Engineer: The target is pentatricopeptide repeat-containing protein, chloroplastic-like protein, from Salvia divinorum.
Target sequence: MANKGCLPDVVTYTVLIAALCEEGRMGEAKDMMTQMANKGCLPNSVTYNVFVQGLLKRNKTDDAILLLKEMDARGGCTLNATTILMLSEPLRREGKDSVIFDVVIKLLPKKV
Starting nanobody, numbered sequentially along its chain: EVQLVESGGGLVQAGGSLRLSCVASGISISGSFMAWYRQPPGNERDWVATIFTSELRYADSVKGRFTVSRDNAKNTLYLQMNSLEPEDTATYYCWDVERDIWGQGTLVTVSS

Predicted complex (target, then binder):
């Protein structure tokens, strides 16, 4: 579905965030996400999944957890299978943090 | 080939019990992120319960009545359903969340 009334649109912001993550520029990616939200262009499931994956690829697990908490607090977004798979290894290693598991459970699709 | 096969569904009177099985083949589900969902007639699939390693979480509607367990030797996930209500009538599915693989479902009908 094209968002003709929002330029840059959510897709454009998400592509830029992904590119910044690939370059290791995580602080700029976070600033971009804040900028899009401040301009009324709300991050969606794709935006969050891309950024969480970017953080996990760079071993920024603590930052990924913070972003997951933000994703949960905003509501209406879910994790995709790729992100869940990437989270499984950190969760097994740190597996007694029920708060993180609870957040991941909240971000699973409740209706399919 | 990788498959999940549910069984154990059937017709039961309200207040009764059933145990559902989800047998995995082609993969090991030991420690895997697994879930039970149910699809009431004419509706979407609703989340029922999740297991990851030994951590369990349940939907509020089934807490205290349903129990998930996993038998690693049999590569099988179980859903023990007690104190069944007509509202529990649904097709029950197991889901390997990490691999995004669903079973075919098993129908549970609870009569009043």
């Amino acid at each position: 579905m094209a968002n003709k009334g929002c330029l840059p649109d959510v897709v454009t912001y998400t592509v830029l965030i992904a590119a910044l993550c690939e370059e290791g520029r995580m602080g700029e990616a976070k600033d971009m996400m804040t900028q899009m939200a401040n301009k009324g262009c709300l991050p969606n499931s794709v935006t969050y999944n891309v950024f969480v994956q970017g953080l996990l690829k760079r071993n920024k697990t603590d930052d990924a957890i913070l972003l997951l908490k933000e994703m949960d607090a905003r509501g209406g977004c879910t994790l995709n299978a790729t992100t869940i798979l990437m989270l499984s290894e950190p969760l097994r290693r740190e597996g007694k943090d029920s708060v993180i598991f609870d957040v991941v459970i909240k971000l699973l699709p409740k209706k399919v | 080939e990788v498959q999940l096969v549910e069984s154990g569904g059937g017709l039961v009177q309200a207040g009764g019990s059933l145990r559902l099985s989800c047998v995995a083949s082609g993969i090991s589900i030991s420690g895997s992120f697994m879930a039970w969902y149910r699809q009431p007639p004419g509706n979407e699939r609703d989340w029922v319960a999740t297991i990851f390693t030994s951590e369990l979480r349940y939907a509020d509607s089934v807490k205290g009545r349903f129990t998930v367990s996993r038998d690693n030797a049999k590569n099988t996930l179980y859903l023990q359903m007690n104190s069944l209500e007509p509202e529990d009538t649904a097709t029950y599915y197991c889901w390997d969340v990490e691999r995004d693989i669903w079973g075919q479902g098993t129908l549970v009908t609870v009569s009043s």
Structures here are computed models, and whether each change helps or hurts binding is likewise a computed prediction that no experiment has confirmed.

Engineer: The first round makes two CDR1 substitutions, Gly31 to Tyr and Phe33 to Tyr. Gly31 gives a backbone hydrogen bond to the target's Arg92, while Phe33 packs on the target's Ile84, Phe101, Val104, Ile105 and Leu108. How does the pair fare?

Analyst: It is predicted to be strongly harmful, so the starting design remains the parent. The model doesn't settle on a reliable placement for either tyrosine, so the contacts offer no explanation, and the two effects can't be separated.

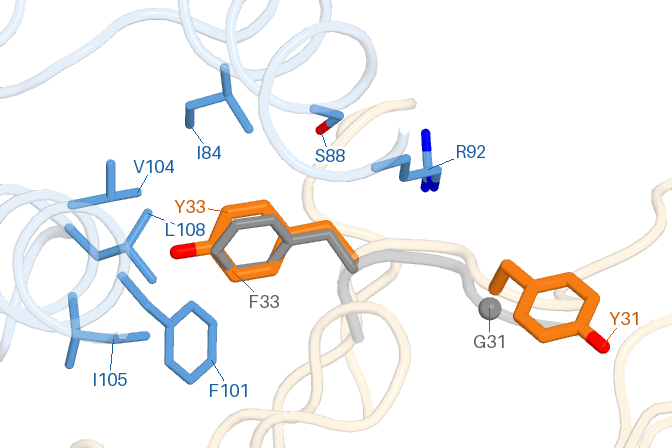
Close-up of Gly31 to Tyr and Phe33 to Tyr, with old side chains gray, new ones orange and the target's Ile84, Ser88, Arg92, Phe101, Val104, Ile105 and Leu108 blue. Here and below, any dashes link polar atoms that lie close in one sampled model; the text goes by what most predictions agree on, which may be fewer bonds.

Engineer: Next, Gly31 to Glu alone. The glycine's only listed contact is that backbone hydrogen bond to the target's Arg92.

Analyst: This one is predicted to be harmless, scoring level with the parent, which stays. Glu31 keeps the bond, presumably because the binder's main chain makes it, whatever the side chain.

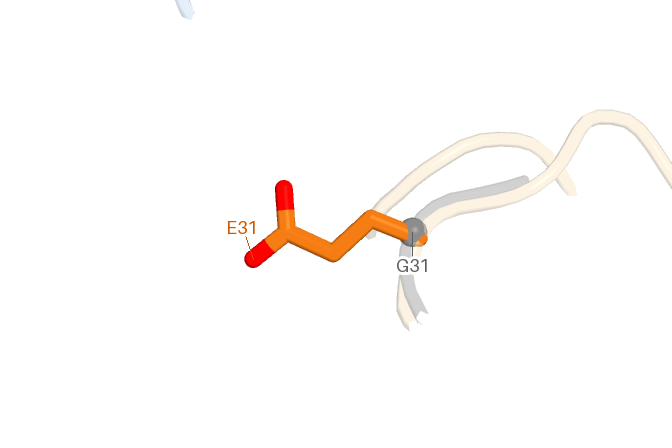
Close-up of Gly31 to Glu, where no target residue is close enough to be drawn.

Engineer: Now CDR2, with Phe52 to Tyr. Phe52 packs on the target's Ser88, Leu91, Arg92 and Phe101.

Analyst: Predicted affinity is lower, and the parent is kept. Tyr52 gains hydrogen bonds to the backbone of Ser88 and Arg92 and still packs on Leu91 and Phe101. The likely cost is placing a polar hydroxyl in a largely greasy contact.

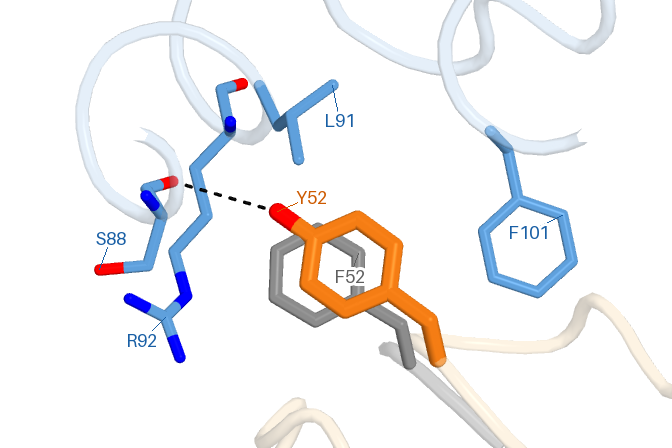
Close-up of Phe52 to Tyr beside the target's Ser88, Leu91, Arg92 and Phe101.

Engineer: In CDR3, Val97 to Leu. The valine packs on the target's Ile84.

Analyst: The substitution ranks higher and becomes the parent. Leu97 holds Ile84 and adds Leu108, so the larger apolar side chain probably covers more of the target's greasy surface.

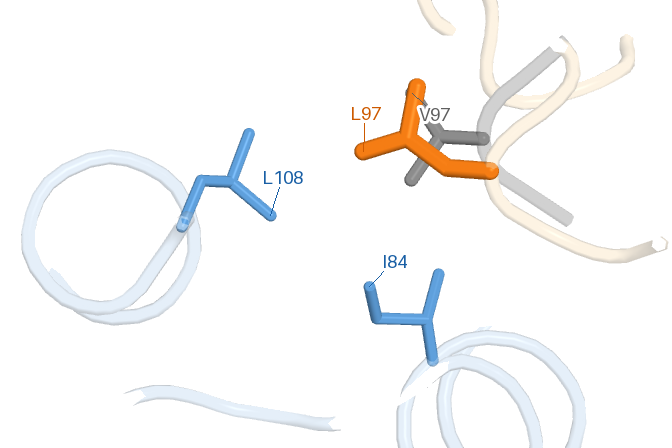
Close-up of Val97 to Leu beside the target's Ile84 and Leu108.

Engineer: Three substitutions come together: Phe33 to Trp in CDR1, then Thr53 to Asp and Leu56 to Thr in CDR2. In the parent, Phe33 packs on the target's Ile84, Leu91, Phe101 and Val104, Thr53 only brushes Arg92, and Leu56 has no lasting contact.

Analyst: Together they are predicted to improve binding, and the triple becomes the parent. Trp33 keeps the packing and adds hydrogen bonds to Ser88 and the backbone of Ile84. Asp53 forms a salt bridge with Arg92, while Thr56 only grazes Phe101. The binder's Glu98 loses its own salt bridge with Arg92, and its Asp100 loses packing on Ala81. Opposite charges meeting at Arg92 may contribute, but this round doesn't apportion credit.

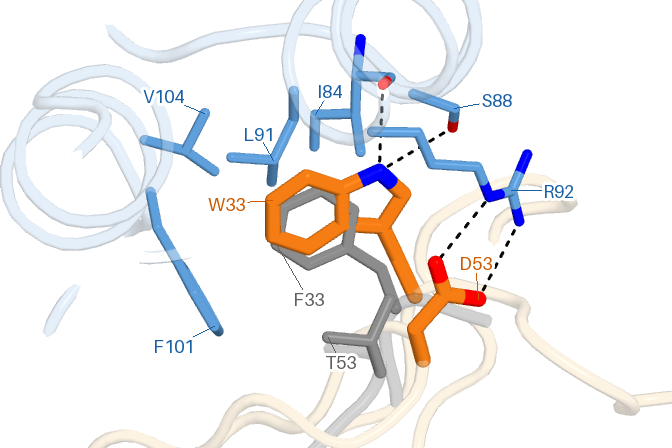
Close-up of Phe33 to Trp and Thr53 to Asp beside the target's Ile84, Ser88, Leu91, Arg92, Phe101 and Val104.

Engineer: What about Phe52 to Met with Asp53 to Gly? Phe52 packs on the target's Ser88, Leu91, Arg92 and Phe101, and Asp53 holds Arg92.

Analyst: The pair scores far below the parent, which stands. Met52 packs only on Phe101 and Ile105, and Gly53 has no steady contact. Losing the charge opposite Arg92 is a plausible cause, though the round can't separate it from the change at 52.

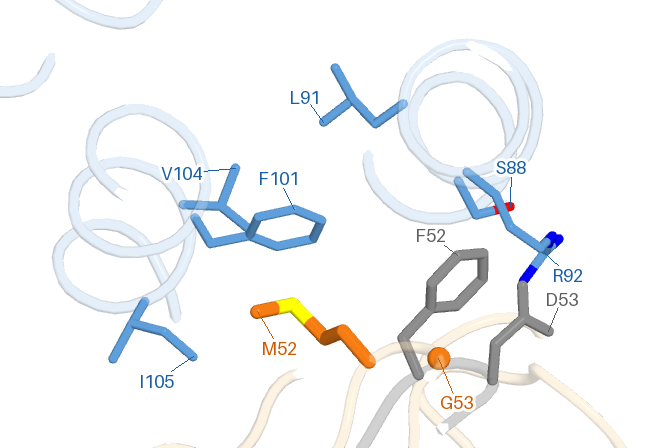
Close-up of Phe52 to Met and Asp53 to Gly beside the target's Ser88, Leu91, Arg92, Phe101, Val104 and Ile105.

Engineer: Another CDR2 set: Asp53 to Glu, Thr56 to Ser and Arg57 to Trp. Arg57 packs on the target's Phe101 and Ile105 and has a salt bridge with Asp102. Asp53 still pairs with Arg92, and Thr56 grazes Phe101.

Analyst: Predicted affinity is essentially unchanged, so the parent stays. Glu53 preserves the salt bridge, as its matching charge would suggest. Trp57 keeps the packing and has a hydrogen bond to Asp102, while Ser56 touches nothing steadily. The binder's Trp33 loses both hydrogen bonds and its packing on Phe101, and the contacts don't explain why that costs so little.

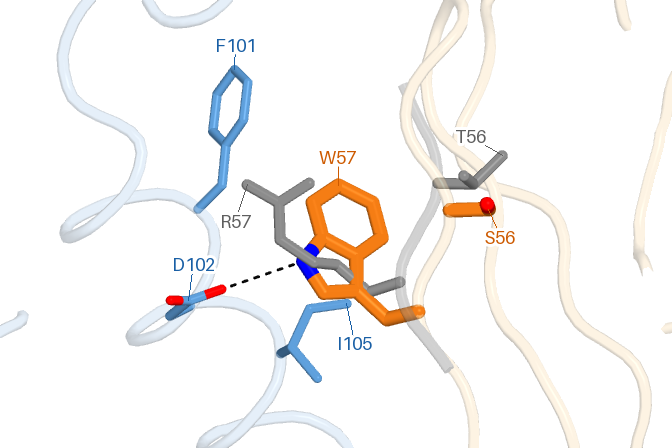
Close-up of Thr56 to Ser and Arg57 to Trp beside the target's Phe101, Asp102 and Ile105.

Engineer: Arg99 to Tyr, in CDR3. The arginine has no steady target contact.

Analyst: Even so, it is predicted to impair binding, and the parent is retained. Tyr99 makes no steady contact either, but the binder's Trp95 loses Pro109 and its Leu97 loses Leu108. The effect looks indirect, perhaps a bulky aromatic disturbing the loop.

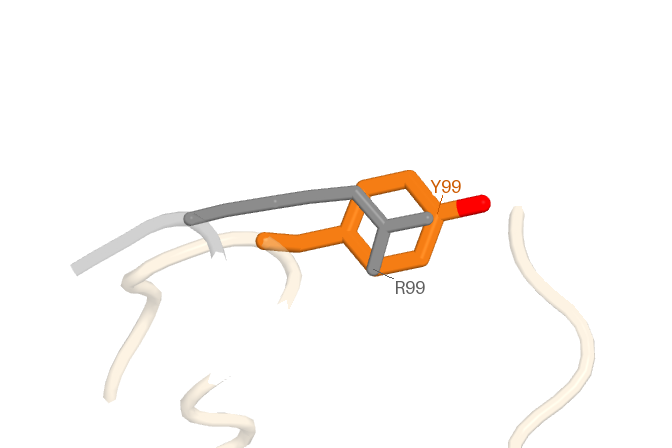
Close-up of Arg99 to Tyr, where no target residue is close enough to be drawn.

Engineer: Phe52 to Leu now comes with Glu98 to Asp in CDR3. Phe52 has its usual four target contacts, and Glu98 packs on the target's Leu85.

Analyst: The pair ranks much lower, leaving the parent in place. Leu52 loses only Ser88, and Asp98 gains a hydrogen bond to Ser88 and a salt bridge with Arg92. Elsewhere on the binder, Trp33 drops both hydrogen bonds and Tyr37 its packing on Val112. The missing aromatic ring at 52 may matter, but neither substitution can be blamed alone.

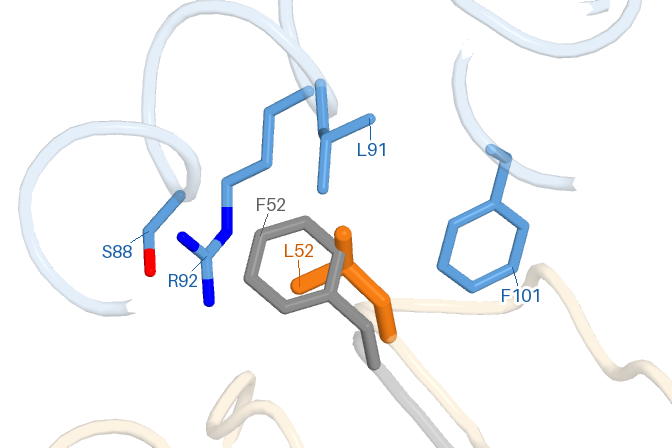
Close-up of Phe52 to Leu beside the target's Ser88, Leu91, Arg92 and Phe101.

Engineer: And Glu98 to Met by itself, again starting from packing on the target's Leu85?

Analyst: It scores below the parent, which remains. Met98 packs on Ala81, Ile84 and Leu85, and the binder's Arg57 gains a hydrogen bond to the backbone of the target's Ser98. However, Gly31 loses its bond to Arg92, Trp33 its bond to Ile84, and Leu97 its packing on Ile84. The larger apolar side chain may gain its contacts at its neighbors' expense.

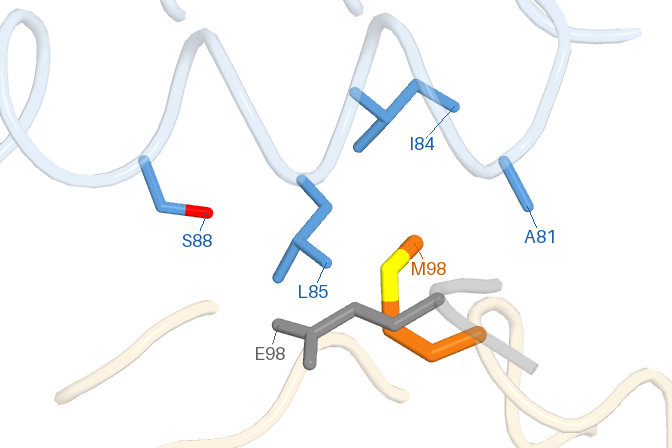
Close-up of Glu98 to Met beside the target's Ala81, Ile84, Leu85 and Ser88.

Engineer: Gly31 to Tyr returns, with Leu97 to Ile and Asp100 to Val. Gly31 bonds to the target's Arg92 through its backbone, Leu97 packs on Ile84 and Leu108, and Asp100 just reaches Ala81.

Analyst: The trio is predicted to be harmful, and the parent holds. Tyr31 merely brushes Arg92, Ile97 keeps Ile84 but not Leu108, and Val100 is as marginal as Asp100. Arg57 gains a bond to the backbone of the target's Ser98, while Trp33 loses Ile84's backbone and Trp95 loses Pro109. Reduced apolar contact at 97 is one candidate cause among three substitutions.

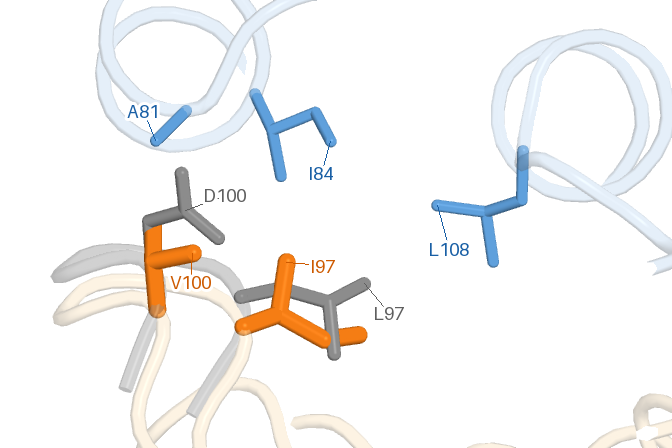
Close-up of Leu97 to Ile and Asp100 to Val beside the target's Ala81, Ile84 and Leu108.

Engineer: How does Glu98 to Ala compare, given that Glu98 packs on the target's Leu85?

Analyst: It matches the parent in predicted affinity and isn't carried forward. Ala98 still packs on Leu85, which suggests that a negative charge isn't needed here.

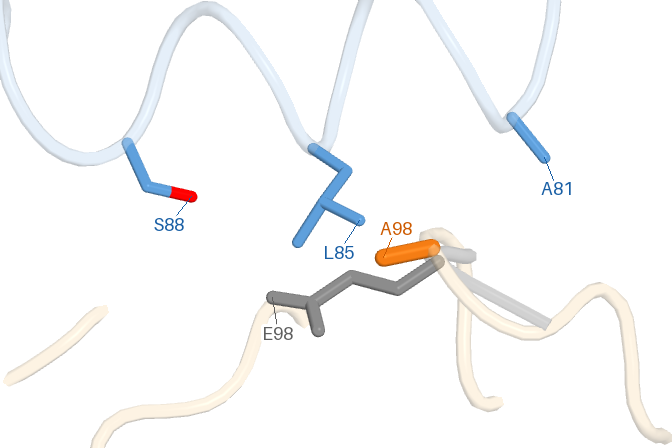
Close-up of Glu98 to Ala beside the target's Ala81, Leu85 and Ser88.

Engineer: Asp53 to Ser, alone, then. Asp53 packs on the target's Arg92 and forms a salt bridge with it.

Analyst: This is predicted to be severely harmful, so the parent stays. Ser53 has no steady contact. The binder's Glu98 picks up a salt bridge with Arg92, but Trp33 loses its bond to Ile84's backbone. With only one substitution made, the result points to the value of a negative charge at 53.

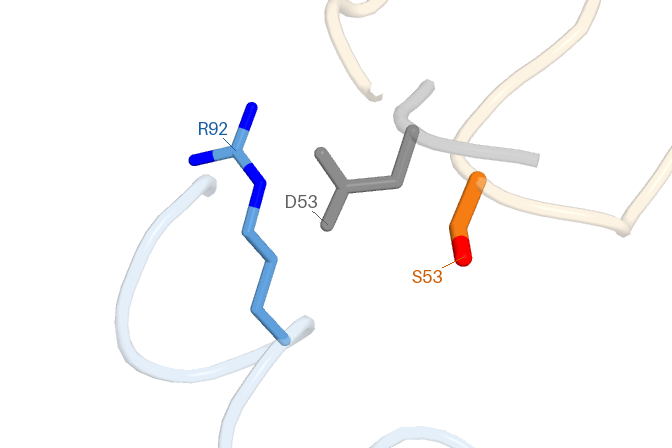
Close-up of Asp53 to Ser beside the target's Arg92.

Engineer: Gly31 to Ser, Asp53 to Asn and Asp100 to Arg form the next round. The old residues give, in turn, a backbone bond to the target's Arg92, a salt bridge with Arg92, and a faint touch on Ala81.

Analyst: Predicted affinity is far lower, and the parent is unchanged. Ser31 keeps its backbone bond, Asn53 hardly meets Arg92, and Arg100 packs on Ala81. Glu98 again pairs with Arg92, but Trp33 loses both hydrogen bonds and Trp95 loses Pro109. Asparagine's lack of charge is a likely contributor, though not an isolated one.

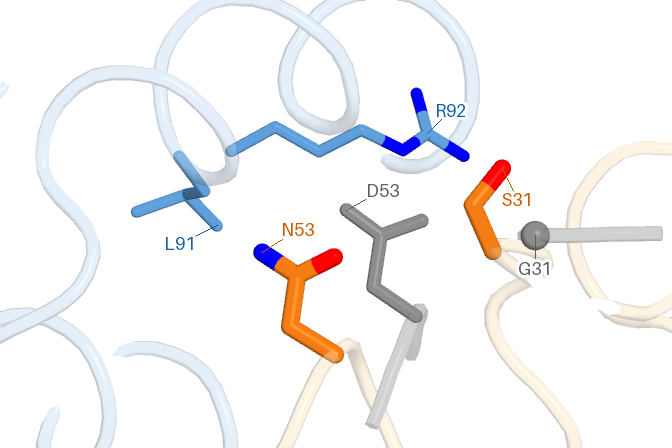
Close-up of Gly31 to Ser and Asp53 to Asn beside the target's Leu91 and Arg92.

Engineer: Glu98 to Tyr puts an aromatic where Glu98 packs on the target's Leu85. Does it help?

Analyst: No, it ranks lower, and the parent is kept. Tyr98 packs on Ala81 and Leu85, and Arg57 gains a bond to the backbone of the target's Ser98. Gly31 loses Arg92, Trp95 loses Pro109 and Leu97 loses Ile84, so bulk at 98 may be disruptive.

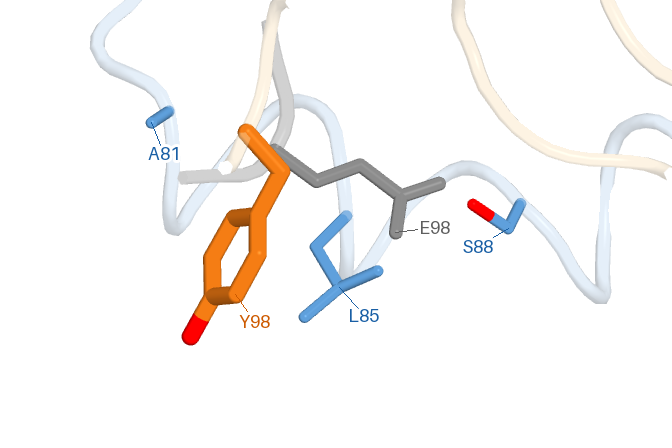
Close-up of Glu98 to Tyr beside the target's Ala81, Leu85 and Ser88.

Engineer: Trp33 to Asp, with Thr56 to Val. Trp33 packs on the target's Ile84, Leu91, Phe101 and Val104 and bonds to Ser88 and Ile84's backbone. Thr56 grazes Phe101.

Analyst: The pair is predicted to be strongly harmful, and the parent stays. Neither new residue has a dependable modelled position. A small, charged side chain is probably a poor replacement for an aromatic on this apolar surface, though Val56 changes too.

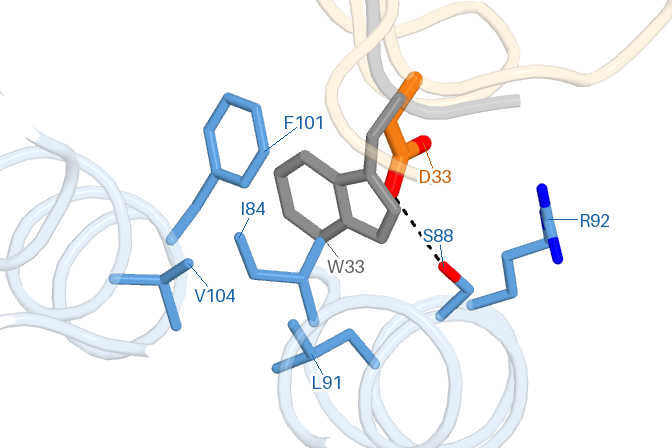
Close-up of Trp33 to Asp beside the target's Ile84, Ser88, Leu91, Arg92, Phe101 and Val104.

Engineer: Asp53 to Asn, Arg57 to Asn and Asp100 to Gly go in together. Asp53 pairs with the target's Arg92, Arg57 packs on Phe101 and Ile105 and pairs with Asp102, and Asp100 skims Ala81.

Analyst: They score below the parent, which remains. Asn53 switches to a hydrogen bond with the target's Asp97, Asn57 keeps its packing but not the salt bridge, and Gly100 still skims Ala81. Trp33 also loses Ile84's backbone. Two salt bridges disappear with the charges, a reasonable but unseparated explanation.

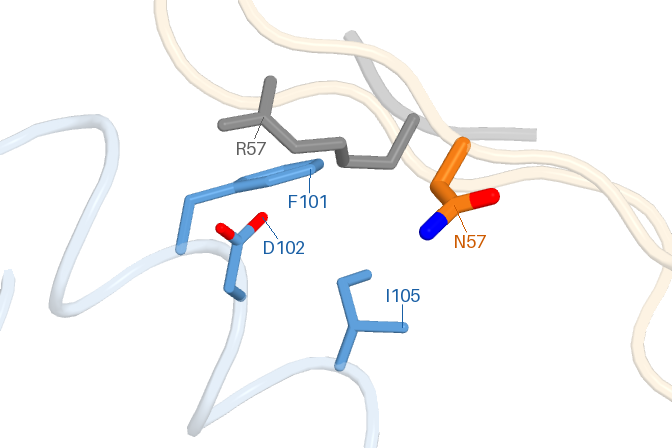
Close-up of Arg57 to Asn beside the target's Phe101, Asp102 and Ile105.

Engineer: Arg57 to Lys with Glu98 to Gln? Arg57 has the same three target contacts as before, and Glu98 packs on Leu85.

Analyst: This pair is predicted to be helpful and becomes the parent. Lys57 keeps Phe101 and Ile105 but loses the salt bridge with Asp102, and Gln98 still packs on Leu85. These contacts don't explain the gain, nor show which substitution brings it.

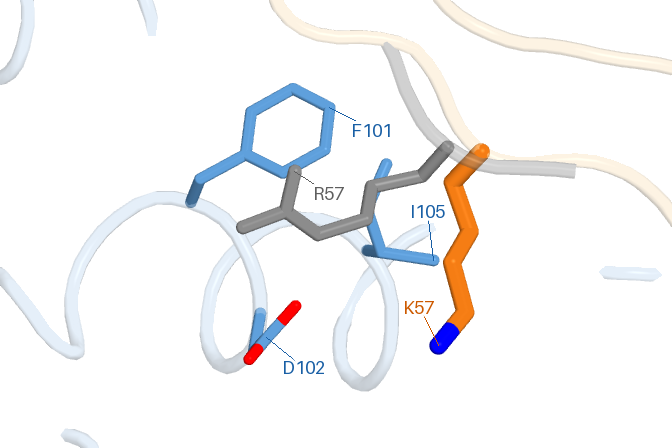
Close-up of Arg57 to Lys beside the target's Phe101, Asp102 and Ile105.

Engineer: Phe52 to Val, Trp95 to His and Arg99 to Val. Phe52 packs on the target's Ser88, Leu91, Arg92 and Phe101, Trp95 on Pro109 and Val112, and Arg99 barely meets Ala81.

Analyst: Together they are predicted to impair binding, so the parent stands. Val52 keeps only Leu91 and Phe101, His95 has no steady contact, and Val99 is still marginal. Lys57 gains packing and a salt bridge with Asp102, but Gly31 loses its bond to Arg92. Smaller side chains at 52 and 95 probably give up apolar contact.

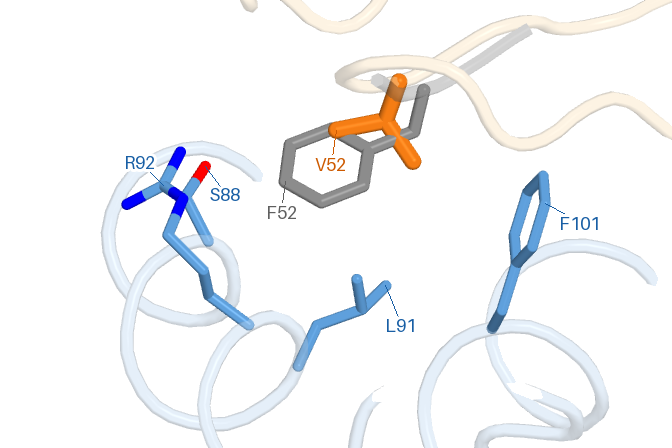
Close-up of Phe52 to Val beside the target's Ser88, Leu91, Arg92 and Phe101.

Engineer: Which design is best overall?

Analyst: The one carrying Lys57 and Gln98, along with the earlier Trp33, Asp53, Thr56 and Leu97. Its predicted affinity is far higher than the starting design's.
Final nanobody: EVQLVESGGGLVQAGGSLRLSCVASGISISGSWMAWYRQPPGNERDWVATIFDSETKYADSVKGRFTVSRDNAKNTLYLQMNSLEPEDTATYYCWDLQRDIWGQGTLVTVSS

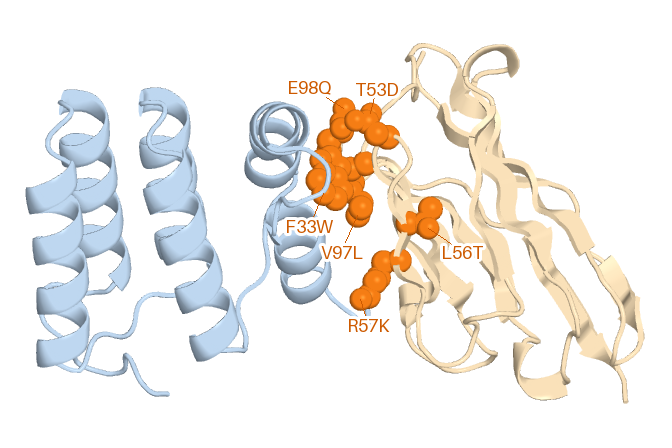
The whole final complex, with the target pale blue, the binder pale orange and the side chains that differ from the start shown as orange spheres.

Engineer: What does this target want from a binder?

Analyst: The predictions favor broad apolar side chains over the target's Ile84, Leu91, Phe101, Val104 and Leu108. At 33, Trp belongs to a successful group, while Tyr and Asp appear in failing pairs. At 52, keep Phe: Tyr alone ranks lower, and Met, Leu and Val all sit in losing groups. At 97, Leu beats Val directly.

Arg92 calls for a negative charge at 53. Asp serves, Glu is tolerated within a neutral group, and Ser alone is very damaging. Asn and Gly appear only in losing groups. At 31, the backbone bond matters more than the side chain. Glu is harmless there, whereas Tyr is best avoided, though it is never tested alone.

At 98, stay modest: Ala is neutral and Gln joins a winning pair, but Met and Tyr each rank lower. At 57, Lys and Trp both occur in acceptable groups, so the salt bridge with Asp102 seems dispensable. Leave Arg99 alone, since Tyr hurts there even without direct contact.

Finally, the binder's Tyr37, Glu44, Arg45, Asp46, Trp47 and Trp102 meet the target's tail, from Pro109 to Val112, through packing, hydrogen bonds and a salt bridge between Asp46 and Lys111. No round tests them, so keeping them is a precaution. Trp95 also packs on that tail, and its one replacement, His, falls in a losing group.